The target is the sulfur carrier subunit of an archaeal molybdopterin synthase, an enzyme of molybdenum cofactor biosynthesis. Its site spans helices and loops, with hydrophobic side chains bordered by polar and charged ones.

Target sequence: MGEEGATNAVKFTVLLFGPLAEKFGTKTLEFPLQVGSTIQDLAERMQIAEMLDNGMKVALNGEFCSPDVEIPDASEIAFLPPVSGG

Starting minibinder, 67 residues: SAKEQLRKNKIFLSKVKINIHEDKIAILESELDDMSKKERKEAKAEIKANKKAIKLLRLKIKILEAQ

Modelled complex:
Amino acid sequence: MGEEGATNAVKFTVLLFGPLAEKFGTKTLEFPLQVGSTIQDLAERMQIAEMLDNGMKVALNGEFCSPDVEIPDASEIAFLPPVSGG
Amino acid sequence: SAKEQLRKNKIFLSKVKINIHEDKIAILESELDDMSKKERKEAKAEIKANKKAIKLLRLKIKILEAQ
Repeated sequence: MGEEGATNAVKFTVLLFGPLAEKFGTKTLEFPLQVGSTIQDLAERMQIAEMLDNGMKVALNGEFCSPDVEIPDASEIAFLPPVSGG
Repeated sequence: SAKEQLRKNKIFLSKVKINIHEDKIAILESELDDMSKKERKEAKAEIKANKKAIKLLRLKIKILEAQ
């Protein structure tokens, strides 16, 4: 109620590893989304949702989780592509 | 080649940046009713700036695709 910034938005950091870091040209990305957005929604906005179907794992604040989890404010979301070359 | 992959990565990043700008616009628009007059004026200017950034990113994509 007295904060600068949106009450309808969460701000969080995306951590990118391996081929994702290469594809994006960065290891981190800051992303604002509306409150209630899931990690699945984030992956769709980042145009990497297909990777969730192809073995990519996600972690919230360092712990593996389902992409259906809602993103808390001030959190870290990691996208962890499969380690194999295939 | 490394050069072609870099160009493809730049196009991909530009498309994702457009989505980021669109999401910033949507968030700002959803919050306008909760803002003071000063904040609302600043938010409308920010929306306009994000829309301009989208136009420039679309142009950048076209240029990169033509290479």

The binder's first helix lay across the target's helical residues K23, F24, R45 and M46 and loop residues including N8, A9, F31, P32, L33 and Q47. Each candidate was made from, and compared with, the best design so far, called the reference. All structures and binding outcomes here were computed, and none was measured.

The first candidate was F12M+L13Y. Binder F12 had rested against target K23, F24 and Q47, while L13 only grazed target F24. Predicted binding was reduced, and no reliable pose emerged. Methionine may have been a poor substitute for the flat aromatic ring, or tyrosine may have crowded the neighbouring surface.

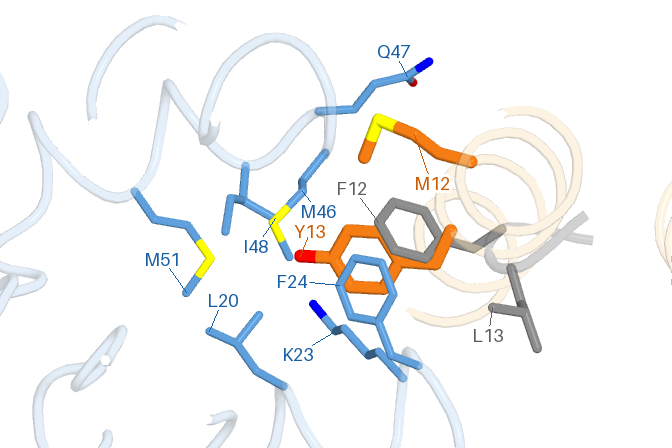
F12M+L13Y near target K23, F24 and Q47, with old side chains in gray, new ones in orange and target residues in blue. Each close-up shows one of several predicted models, with close polar atoms joined by dashes; some don't hold up in repeat predictions, and the text doesn't count them.

F12I+V16A+K24R changed the same phenylalanine, along with V16, which sat against target F24, M46 and Q47, and K24, which leaned on target P32. This candidate was predicted to bind more weakly, and its placement was uncertain. Shrinking two hydrophobic side chains plausibly left the patch around target F24 underfilled.

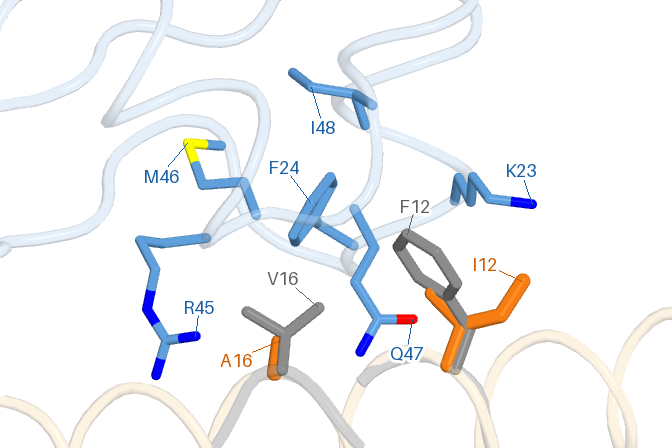
V16A and F12I overlaid on the reference pose, beside target F24, M46 and Q47.

In K24F+S30R, phenylalanine replaced the lysine on target P32, and arginine replaced a serine that brushed target N8 and Q34. The result was a predicted loss. With no dependable model of the complex, contacts could not explain it, though both mutations added bulk beside the target's loops.

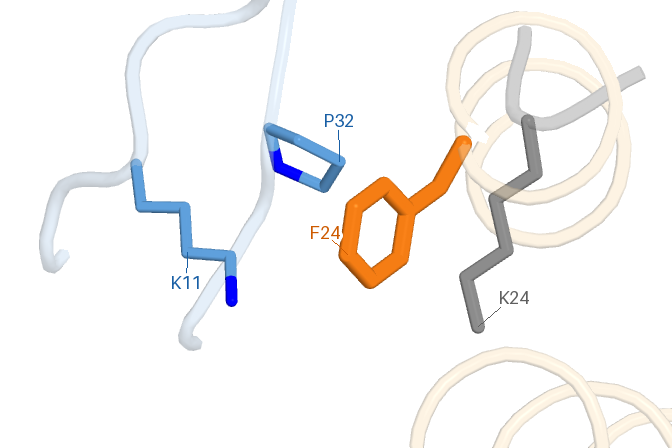
K24F with target K11 and P32.

A26I+E31M altered the far end of the helix. Binder A26 had lightly touched target Q34, and E31 had lain against target A6 and N8 while hydrogen bonding to the backbone of target T7. Predicted binding was essentially unchanged, and the starting design remained the reference. I26 made fuller contact with target Q34, and M31 kept the packing without the hydrogen bond. Elsewhere, binder D23 reached target F31, and the backbone of binder N19 lost a hydrogen bond to target R45. These gains and losses may have cancelled.

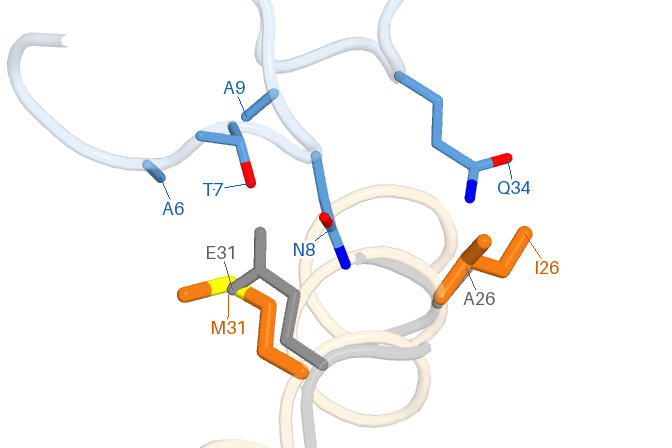
E31M and A26I beside target A6, T7, N8 and Q34.

N19M+I20Y+I27P replaced an asparagine hydrogen bonded to target R45 and two isoleucines, I20 on target L29 and F31, and I27 on target A9, P32 and L33. The combination was predicted to be deleterious and gave no trustworthy pose. Proline within a helix was an obvious suspect because it interrupts backbone hydrogen bonding, but the lost amide or the bulky tyrosine could also have contributed.

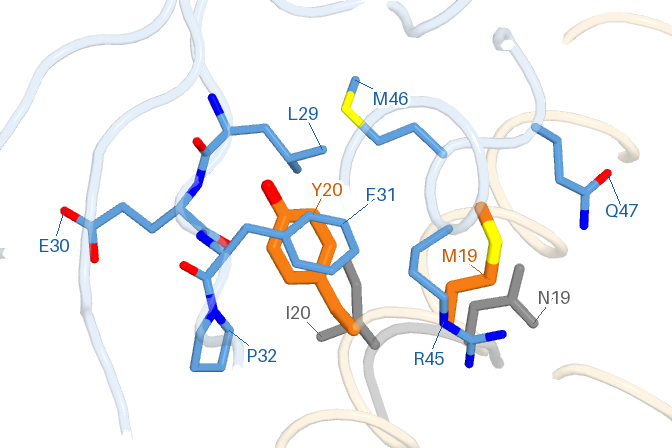
I20Y and N19M superimposed on the reference pose, near target L29, F31 and R45.

L6A+E31M shortened a leucine that had no lasting target contact and again replaced the glutamate beside target A6, T7 and N8. The pair was predicted to diminish binding, leaving the binder's position unresolved. Since E31M had been tolerated alongside A26I, either L6 helped support the binder's own fold or A26I had masked a cost of the methionine.

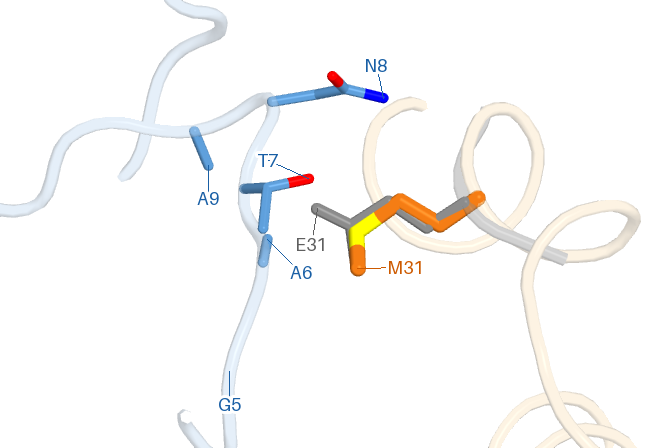
E31M overlaid on the reference pose, along target residues G5 to A9.

L13N+D23N put asparagine at the edge of target F24 and in place of an aspartate that touched target L33 and formed a salt bridge with target R45. Predicted binding was reduced, with no well-defined complex. Asparagine has nearly the shape of aspartate but no charge, so loss of the salt bridge was a likely cause, although L13N also removed hydrophobic surface.

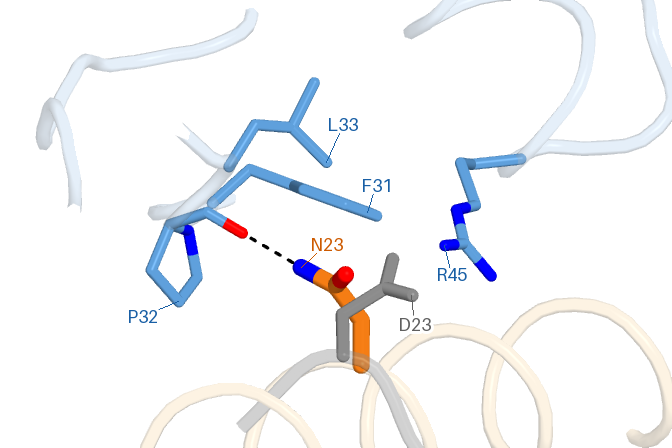
D23N among target F31, P32, L33 and R45.

L13Y+I27M exchanged the leucine bordering target F24 and the isoleucine seated on target A9, P32 and L33. The candidate was predicted to bind more weakly and could not be placed reliably. Both candidates containing Y13 had now lost ground, which suggested a poor fit for that ring, though neither tested it alone.

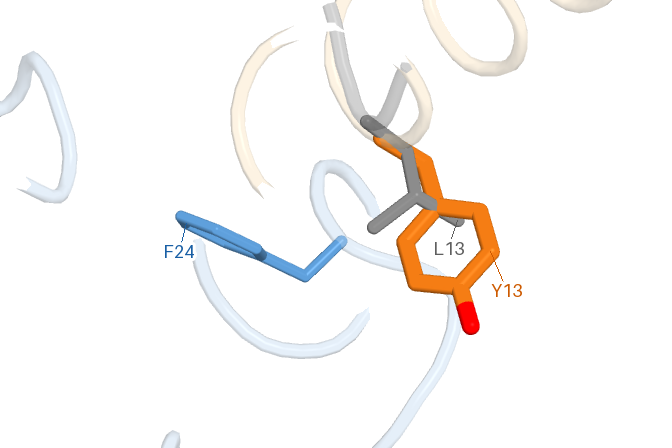
L13Y superimposed on the reference pose, next to target F24.

K15N+I27V+E31M combined a change at K15, which skimmed target Q47, with changes to the isoleucine on target A9, P32 and L33 and the glutamate bonded to target T7. A predicted loss followed, without a convincing pose. Valine is one carbon smaller than isoleucine, so it may have loosened the loop packing just as the nearby hydrogen bond was removed.

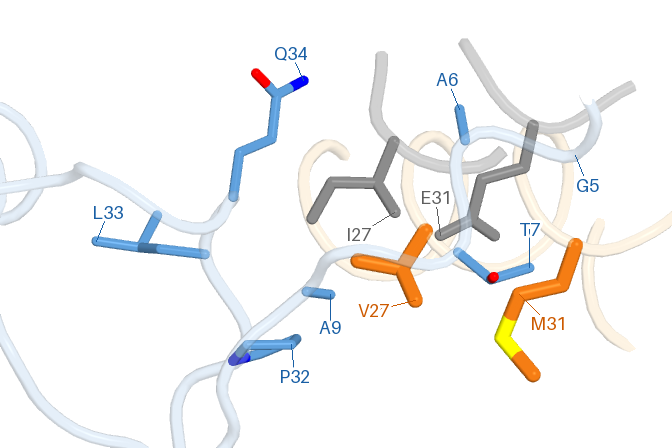
I27V and E31M near target T7, A9, P32 and L33.

E22K+D23Y+E31A removed three acidic side chains. E22 and D23 had both formed salt bridges with target R45, and E31 had bonded to the backbone of target T7. The mutations were predicted to diminish binding, and no clear arrangement was found. Placing a lysine and a neutral ring beside a positive arginine probably turned attraction into repulsion.

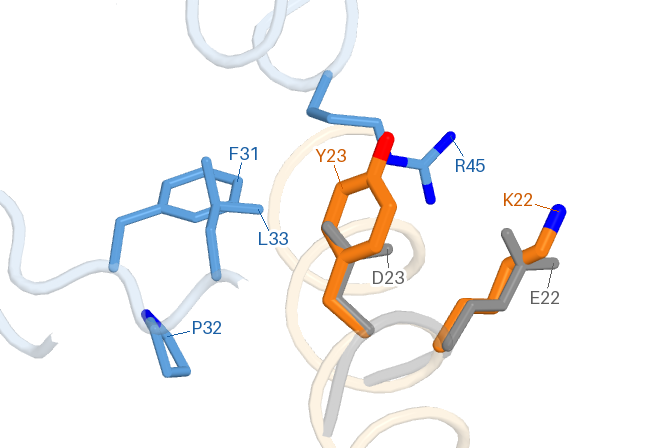
D23Y and E22K overlaid on the reference pose, with target L33 and R45.

K15N+D33P changed the lysine at the fringe of target Q47 and an aspartate with no persistent target contact. Predicted binding was improved, and this candidate became the reference. N15 still only skimmed target Q47 and P33 formed no stable contact, but binder I20 now also met target P32. The contacts explained little of the gain. Proline near the end of the first helix may have favored the turn into the second, although the two mutations were not separated.

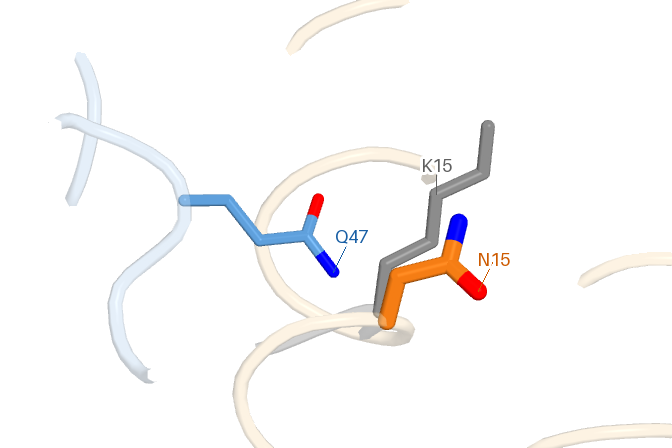
K15N beside target Q47.

I20A+A26V+E39K was built on that background. I20 had been lying against target F31 and P32, A26 grazed target Q34, and E39, on the second helix, had no regular partner on the target. The outcome was a large predicted gain, and all three mutations joined the reference. A20 still contacted target F31 and P32, V26 remained marginal, and K39 stayed off the interface. Binder N9 gained a hydrogen bond to the backbone of target K23, and binder I27 reached target Q34. A smaller residue at position 20 may have let the helix settle closer along its length, but the credit belonged to the set.

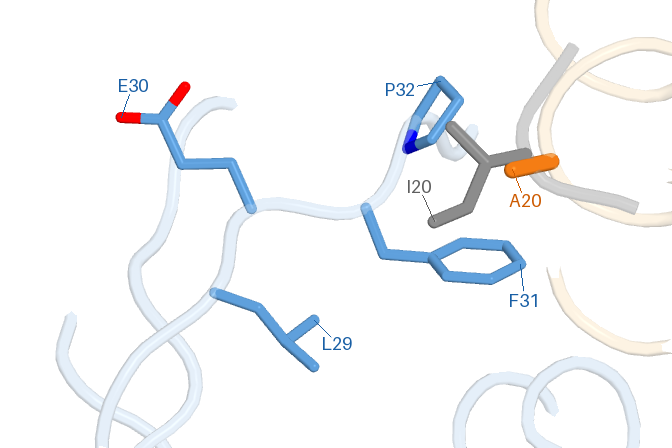
I20A with target L29, F31 and P32.

L13P+V16H replaced L13, by now resting on target F24, and V16, which covered target F24, M46 and Q47. Predicted binding was greatly reduced, and the pose became uncertain. Proline probably distorted the helix, while histidine brought a larger, polar ring into a mostly hydrophobic patch.

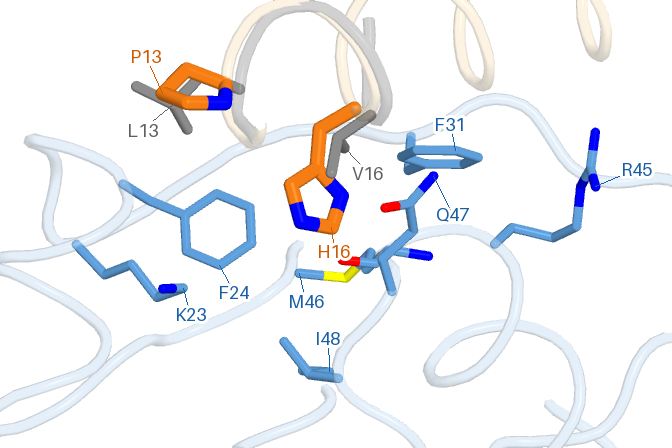
V16H and L13P superimposed on the reference pose, near target F24, M46 and Q47.

V26Y+E31T changed the valine bordering target Q34 and the glutamate, which in this reference lay against target N8 and hydrogen bonded to its backbone. The candidate was predicted to bind far more weakly, with no reliable placement. Threonine may have been too short to reach that backbone, or tyrosine too large for a position that had accommodated alanine, valine and isoleucine.

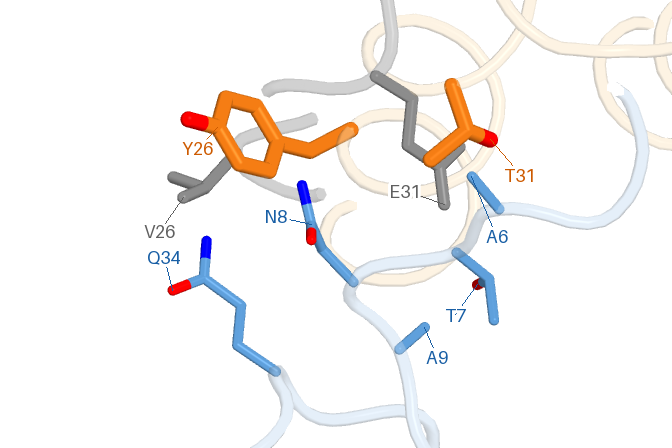
E31T and V26Y beside target N8, A9 and Q34.

N9I+A20Y+K24Q altered the asparagine bonded to the backbone of target K23, the alanine facing target F31 and P32, and the lysine on target P32. It was predicted to be strongly deleterious and yielded no credible complex. Tyrosine at position 20 had again accompanied a loss, consistent with limited room there, and isoleucine could not supply the asparagine's side-chain hydrogen bond.

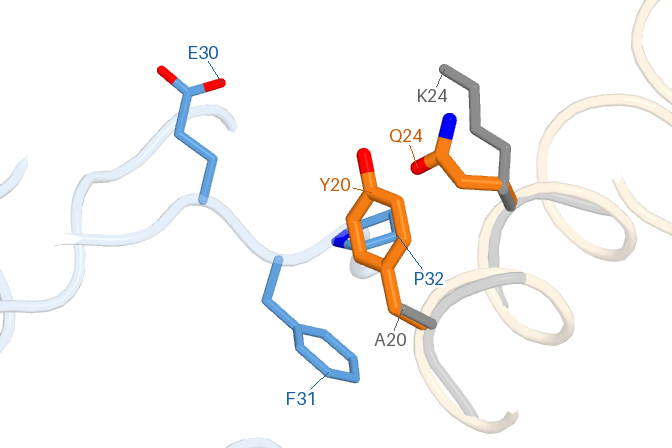
A20Y and K24Q overlaid on the reference pose, with target E30, F31 and P32.

F12S+L13I+N19E replaced the ring against target K23, F24 and Q47, the leucine on target F24, and the asparagine bonded to the backbone of target R45. A large predicted loss resulted, and the binding geometry was unresolved. Serine probably gave up most of the ring's packing, and glutamate, despite a charge suited to arginine, could not donate a hydrogen bond to a backbone carbonyl.

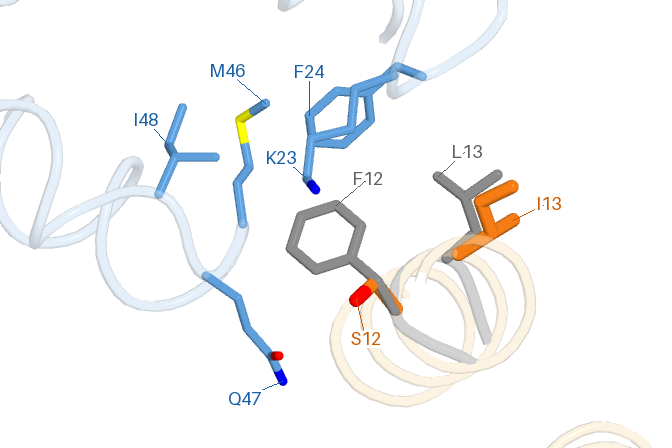
L13I and F12S superimposed on the reference pose, near target K23, F24 and Q47.

The best design overall carried K15N+I20A+A26V+D33P+E39K. It was predicted to bind far more tightly than the starting design, and its interface was modelled with confidence.

Final sequence: SAKEQLRKNKIFLSNVKINAHEDKIVILESELPDMSKKKRKEAKAEIKANKKAIKLLRLKIKILEAQ

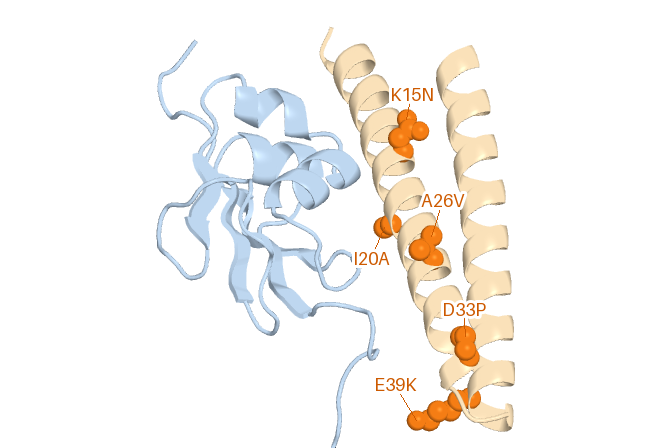
The whole final complex, with the target in pale blue, the binder in pale orange and side chains that differ from the start as orange spheres.

Taken together, the predictions favored a continuous helix carrying two hydrophobic contact regions with a small residue between them. Binder F12, L13 and V16 supplied aromatic and aliphatic packing around target F24, and binder I27 covered target A9, P32, L33 and Q34. In the middle, binder A20 fitted against target F31 and P32, with binder K24 alongside the proline. Among the binder's polar residues, acidic E22 and D23 paired with target R45, the amides of N9 and N19 bonded to the target backbone at K23 and R45, and S30 and E31 hydrogen bonded to target N8.

The predictions disfavored candidates with proline inside the contacting stretch (13 or 27, unlike 33 beyond it), new aromatic rings at 13, 20, 23, 24 or 26, smaller side chains at 12 and 16, or less negative charge opposite target R45. Because every candidate combined mutations, these preferences for individual positions remained inferences.